# An antibody Fv against an actinomycete ribonuclease H family protein

The binder covered a largely helical face of a ribonuclease H family protein from Actinomycetes, along with neighbouring loops and a stretch of strand. This surface mixed exposed aromatic side chains with polar and charged ones.

Target sequence: MIIVSTDGSCLRNPGGAIGWAWVNHHGPSASGGAGTGTNQIAELRAVLEAILAHPGSEPLLIESDSQYAIKCASEWISGWRRNGWRTSTGGAVRNVEIIKQIDRAINTRPGPVRFRWVRGHVGNYFNEQADT

Starting Fv: VH: EVKLEESGGGLVQPGGSMKLSCVASGFDLNDQSINWVRQSPEKGLEWVAEILVDDDEDVTYYAESVKGRFTISSDKSKRSVYLQMNNLRAEDTGIYFCSLSIDDMGYWGQGTLVTVSS VL: QAVVTQESALTTSPGETVTLTCRSSTGAVAAGNYANWVQEKPDHLFTGLIGGTDIRAPGVPARFSGSLIGDKAALTITGAQTDDEAIYFCALNIDLRRVFGGGTKLTVL

This is the structural model for those sequences.
Amino acid sequence: MIIVSTDGSCLRNPGGAIGWAWVNHHGPSASGGAGTGTNQIAELRAVLEAILAHPGSEPLLIESDSQYAIKCASEWISGWRRNGWRTSTGGAVRNVEIIKQIDRAINTRPGPVRFRWVRGHVGNYFNEQADT
Amino acid sequence: EVKLEESGGGLVQPGGSMKLSCVASGFDLNDQSINWVRQSPEKGLEWVAEILVDDDEDVTYYAESVKGRFTISSDKSKRSVYLQMNNLRAEDTGIYFCSLSIDDMGYWGQGTLVTVSS
Amino acid sequence: QAVVTQESALTTSPGETVTLTCRSSTGAVAAGNYANWVQEKPDHLFTGLIGGTDIRAPGVPARFSGSLIGDKAALTITGAQTDDEAIYFCALNIDLRRVFGGGTKLTVL
């Protein structure tokens, strides 16, 4: 099993520059910028980049301290797909463009992808790696 | 210590309005999911609404039975979540709880009673 | 109009292992249904036990465990105690909605 921690941030949220990072627990890591946006988009982008960077058939566990990112990628995504990417009220899913990319990345990966929310205290390790 | 306290329940006539409050202490409300759940003898436990409180924009969901009549909202500065209930019906009668989804739905308040009766 | 079904009542004895189940009318319960288990004690005292199928809430004793068994979610109490006598509810995420079961009254004699 591959375990990867993710983090995203937005300078002067909303509308500022966004950054993303992931750290593989066995050593590899990456980070980048992604233009301007929101904290929500930055967190989702970090999840997407982590999945894309870990292709293959081995089970992948993505950790995040963002309840929003975890719920989007796990609890909510299948219901949205079945509903044609509409909320239960018929409105458009917020941030749907990147959420669809996450869905595509999960479904095209040969191995399974799972998600785990981690408490903010555990996020200190990841934040230190991402900030350097 | 994590605590949730509901308030604002009482007696109201059908068609009336009421606002419930859930005050959180012992944690930061940002990036936390709060649910309203109600209990009645006729229906047991019934999920009502959810809010994920977020710096960018809160994410909200509603049970079909309350959609269009109830509004869930937050005020992070007061560590509070609200349930505005409009056009109340007899079937909305019950004890209303807020619950916190840290890891799971581990923390619940004491409940506040709403009675809709003419 | 999904319906979540639980046993209405179960009886066990101190020290025994008992399993409560949670079935969905829409199909087999899977990880994507995010089964939650909640305990109710007298005067409407609710405590969350298990979320995300198998994750214990902070402070919940290890004798409580969650799983998927066949097409159902399950709550297992290994070594039941007399103060485990309560009503146990499950909730499943179905189509962006949370759906509660009717609750199982557990008696410990």

Structures and binding outcomes were all computed, and none was measured. Residues are numbered sequentially along each chain, not by an antibody scheme. Each variant was built on and compared with the incumbent, the best design up to that point.

## The CDR-H2 and CDR-H3 loops

With heavy-chain D103F, the modelled complex seemed about as tightly bound as the starting design, which remained the incumbent. Asp103 in CDR-H3 had packed against target Trp117, and Phe did the same. An aromatic partner for that tryptophan offered no apparent advantage.

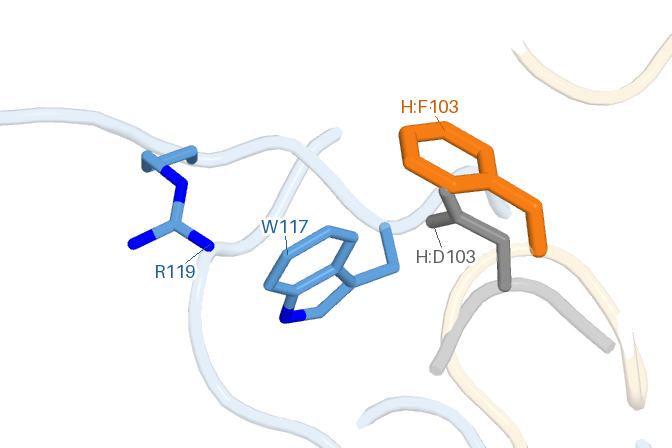
Heavy-chain D103F near target Trp117 and Arg119, with the old side chain gray, the new one orange and target residues blue. Only one of the repeated predictions is pictured each time, with dashes for its possible hydrogen bonds; the text follows the consensus of the predictions, so the two can differ.

The predicted effect of heavy-chain D56E + D103H on binding was positive, and both were carried forward. Asp56 in CDR-H2 had hydrogen-bonded to target Asn13 and the backbone of Asn39 and Gln40. The longer Glu gave up those bonds but reached target Arg94 for a salt bridge. His103 moved from target Trp117 to hydrogen-bond with Ser74 and rest against Glu75 and Phe115. Either mutation could have supplied the gain.

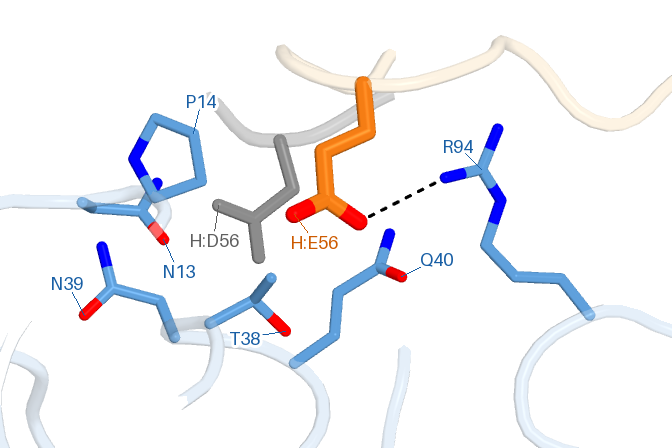
Heavy-chain D56E with target Asn13, Thr38, Asn39, Gln40 and Arg94.

## Around target Trp76 and Arg114

The binder with heavy-chain D54S + I102L and light-chain A31D + L96N was predicted to outbind the incumbent and replaced it. Light-chain Asp31 in CDR-L1 formed a salt bridge with target Arg114, where Ala had made no steady contact. In CDR-L3, Asn96 traded the leucine's contacts with target Gly79 and Trp80 for a backbone hydrogen bond to Trp76. Heavy-chain Ser54 preserved a bond to target Gln40, while Leu102 only grazed Gln67, losing the isoleucine's packing. The new charge pair was a plausible contributor, but was not isolated.

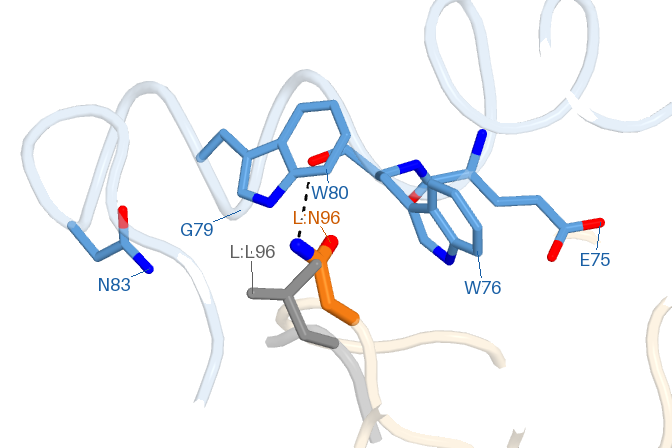
Light-chain L96N beside target Trp76, Gly79 and Trp80.

Applying light-chain Y34L + G52S + I55V + N96L yielded a binder modelled as roughly equivalent to the incumbent, which stayed. Leu96 regained target Gly79 and Trp80, and Ser52 added a backbone hydrogen bond to Arg114. Leu34 kept target Glu75 but lost Ser74, while Val55, like Ile, only brushed Arg116. Gains and losses may have cancelled.

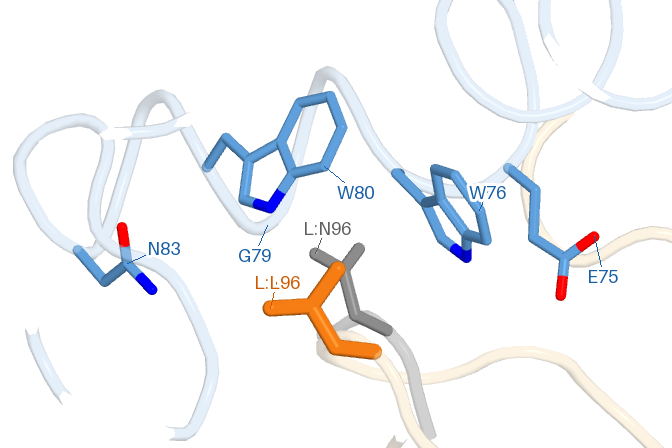
Light-chain N96L beside target Trp76, Gly79 and Trp80.

When the binder carried light-chain D31E, its predicted affinity held about steady, so Asp31 was retained. Both acids formed the salt bridge with target Arg114, suggesting that this flexible partner tolerated either length.

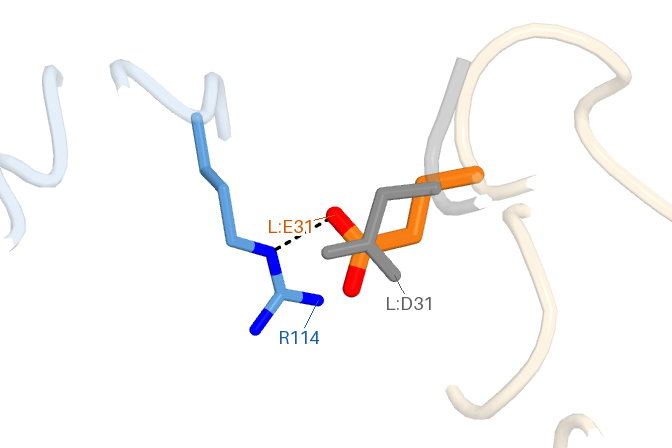
Light-chain D31E opposite target Arg114.

## The heavy chain at the Gln67 helix

The heavy-chain D31N variant was predicted to bind far less tightly than the incumbent and was dropped. Asp31 in CDR-H1 had hydrogen-bonded to the backbone of target Gln67 and Tyr68. With Asn, those bonds ran from backbone to backbone, and a bond to Gln40 appeared. Heavy-chain Gln32 and Ser33 gained contacts, while Val59 lost target Trp76. A carboxylate suits the exposed backbone NH groups at the start of a helix, and the neutral amide was probably a poor substitute.

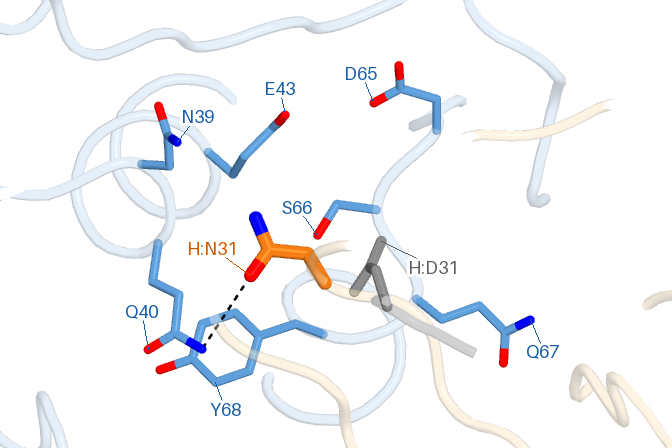
Heavy-chain D31N near target Gln40, Ser66, Gln67 and Tyr68.

With heavy-chain S33D + light-chain N96Y, the modelled complex seemed more loosely bound, and neither was kept. Ser33 had packed against target Lys71, and Asp added a salt bridge to it and a backbone bond to Gln67. Tyr96 still touched target Trp76 but lacked the asparagine's hydrogen bond. Backbone bonds to target Ser88 and Glu75 also disappeared, so the added salt bridge did not ensure a better interface.

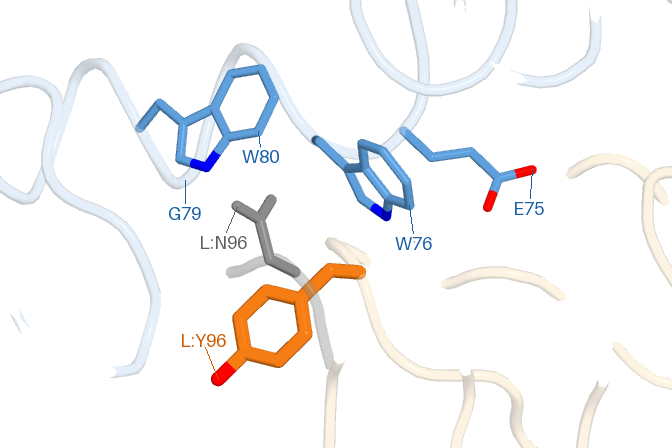
Light-chain N96Y near target Glu75, Trp76, Gly79 and Trp80.

The computed effect of heavy-chain S33Y + light-chain N96T was strongly negative, and the pair was discarded. No reliable pose emerged, leaving the new contacts unknown. Tyr might have crowded the space beside target Lys71 that Ser33 had occupied, but replacing Asn96 at Trp76 could also have mattered.

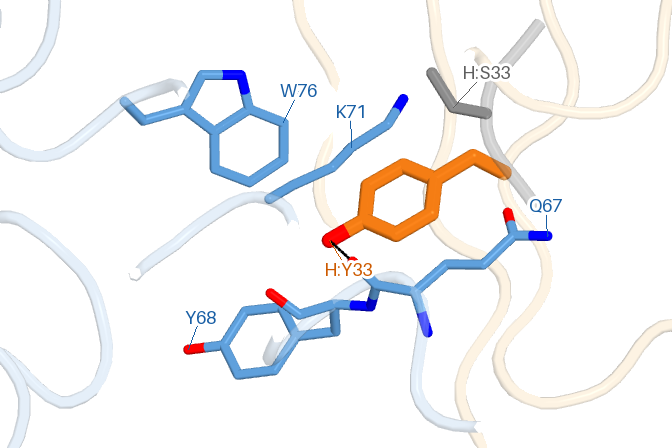
Heavy-chain S33Y with target Gln67, Tyr68, Lys71 and Trp76.

The binder with heavy-chain L52R was predicted to underperform the incumbent by a wide margin and was set aside. Leu52 in CDR-H2 had lain against target Tyr68 and Trp76, and the variant could not be placed with confidence. A long, charged side chain probably fitted this aromatic patch poorly.

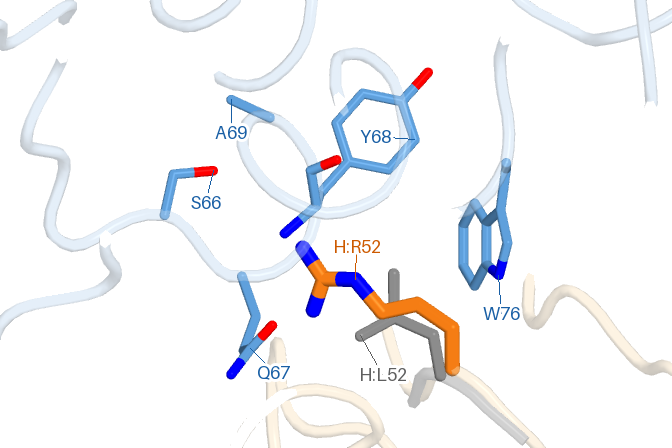
Heavy-chain L52R, laid onto the earlier design's pose, near target Tyr68 and Trp76.

## Around target Lys71 and Glu75

Light-chain Y34K yielded a tighter binder in the prediction and became the incumbent. Lys in CDR-L1 packed against target Ser74 and Glu75 just as Tyr had, so the contacts alone did not explain the gain. A positive charge near Glu75 may have helped, although no salt bridge was seen.

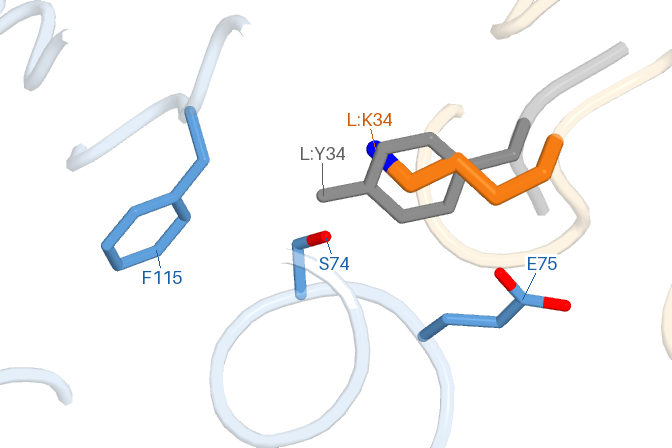
Light-chain Y34K beside target Ser74, Glu75 and Phe115.

When the binder carried heavy-chain E50D + S54N and light-chain D54S + R98Y, its predicted affinity fell sharply, and the incumbent stood. Shortening heavy-chain Glu50 lost the salt bridge to target Lys71 while leaving an acid near Glu75. Light-chain Ser54 lost the bridge to target Arg114, and Tyr98 replaced the bridge to Glu75 with a hydrogen bond and packing. Heavy-chain Asn54 still bonded to target Gln40. The combined loss of charge pairs was a likely cause.

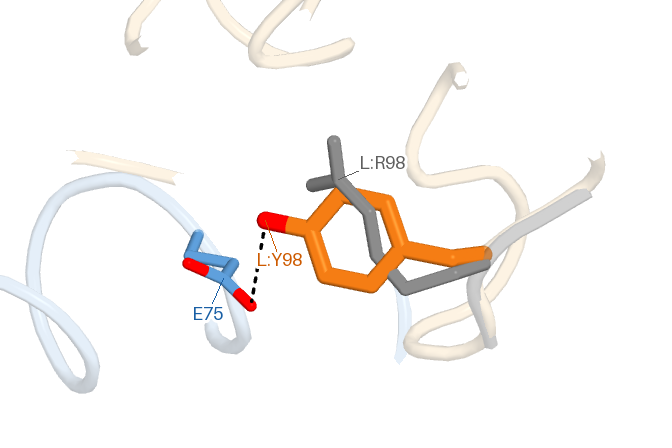
Light-chain R98Y next to target Glu75.

The heavy-chain E50V + L52H variant was modelled as binding far less tightly and was not adopted. Val50 made no steady contact, forfeiting the salt bridge to target Lys71. His52 kept target Trp76 but exchanged Tyr68 for Gln67, and heavy-chain Tyr61 lost its contact with Trp76. Both the missing charge pair and the disturbed aromatic packing could have contributed.

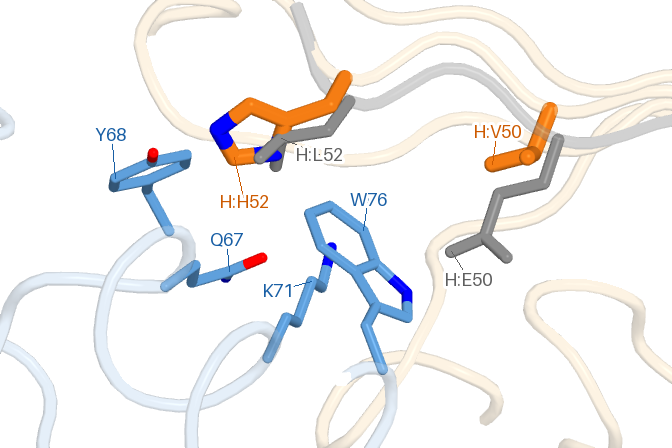
Heavy-chain E50V + L52H among target Gln67, Tyr68, Lys71 and Trp76.

## The flanks of the site

With heavy-chain S54D + E56G + L102Y and light-chain D31S, the predicted complex seemed much more loosely bound, and the set was rejected. Gly56 lost the glutamate's hydrogen bonds to target Thr38 and Gln40. Light-chain Ser31 no longer engaged target Arg114, and the bridge from light-chain Asp54 vanished too. Heavy-chain Asp54 still bonded to target Gln40, while Tyr102 shifted from Trp117 to Gln67. Polar contacts on both flanks were stripped at once, which may explain the drop.

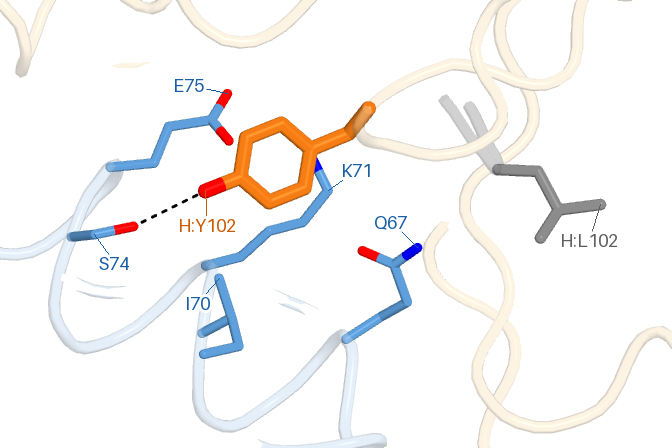
Heavy-chain L102Y near target Gln67 and Lys71, with the old binder laid onto the new pose.

The predicted effect of heavy-chain L52G + E56S and light-chain D31Q + R98W was strongly negative, and none was retained. The model found no trustworthy pose. The mutations removed side chains that had engaged target Tyr68, Trp76, Thr38, Gln40, Arg114 and Glu75, so no single one could be blamed.

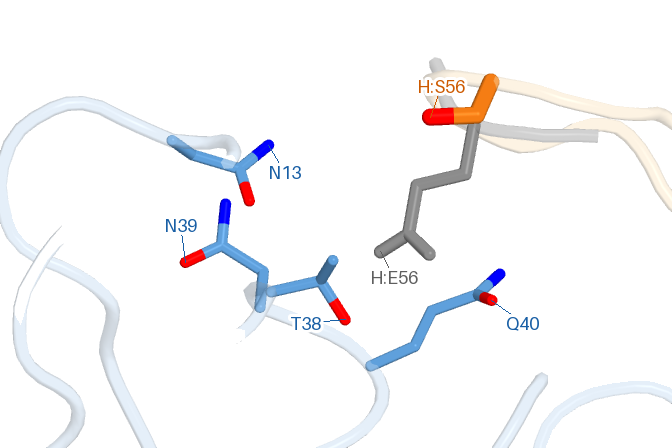
Heavy-chain E56S, laid onto the earlier design's pose, near target Asn13, Thr38, Asn39 and Gln40.

The binder with heavy-chain L102R + D104S and light-chain I55N + N96F was predicted to outbind the incumbent and took its place. Phe96 gave up the asparagine's hydrogen bond but covered target Trp76, Gly79 and Trp80, a surface suited to a nonpolar ring. Asn55 in CDR-L2 gained packing against target Arg116. Heavy-chain Arg102 kept target Trp117 despite the like charge of nearby Arg119, and position 104 made no steady contact before or after. The credit could not be divided.

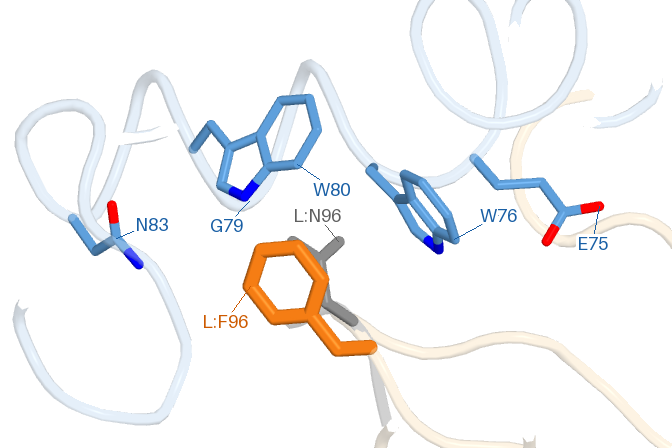
Light-chain N96F beside target Trp76, Gly79 and Trp80.

## The whole interface

That last variant was the overall best, with a confidently modelled interface and far stronger predicted binding than the start. It carried heavy-chain D54S + D56E + I102R + D103H + D104S and light-chain A31D + Y34K + I55N + L96F.

Final Fv: VH: EVKLEESGGGLVQPGGSMKLSCVASGFDLNDQSINWVRQSPEKGLEWVAEILVSDEEDVTYYAESVKGRFTISSDKSKRSVYLQMNNLRAEDTGIYFCSLSRHSMGYWGQGTLVTVSS VL: QAVVTQESALTTSPGETVTLTCRSSTGAVADGNKANWVQEKPDHLFTGLIGGTDNRAPGVPARFSGSLIGDKAALTITGAQTDDEAIYFCALNIDFRRVFGGGTKLTVL

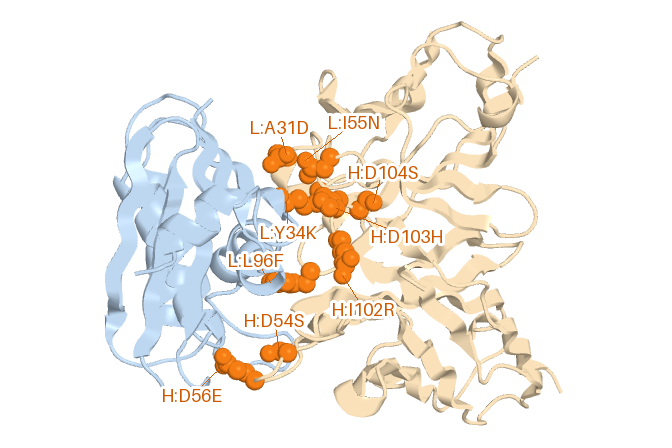
The final complex, with the target pale blue, the binder pale orange and side chains that differ from the start as orange spheres.

The predictions favored a nonpolar core surrounded by matched charges. The clearest evidence came from single mutations: heavy-chain Asp31 over Asn at the backbone of target Gln67 and Tyr68, heavy-chain Leu52 over Arg against Tyr68 and Trp76, and light-chain Lys34 over Tyr beside Glu75.

On less direct evidence, they favored acids facing the target's basic residues: heavy-chain Glu50 at Lys71, heavy-chain Glu56 at Arg94, and light-chain Asp54 with Asp or Glu at position 31 for Arg114. Light-chain Phe96 covered the target's Trp76 to Trp80 patch in the best design, though Leu and Asn also served in other backgrounds.

Changes to avoid, by these predictions, were neutralizing heavy-chain Asp31, putting Arg at heavy-chain 52 and removing several salt bridges together. Replacing heavy-chain Ser33 or light-chain Arg98 also looked risky, although both were only changed alongside other mutations.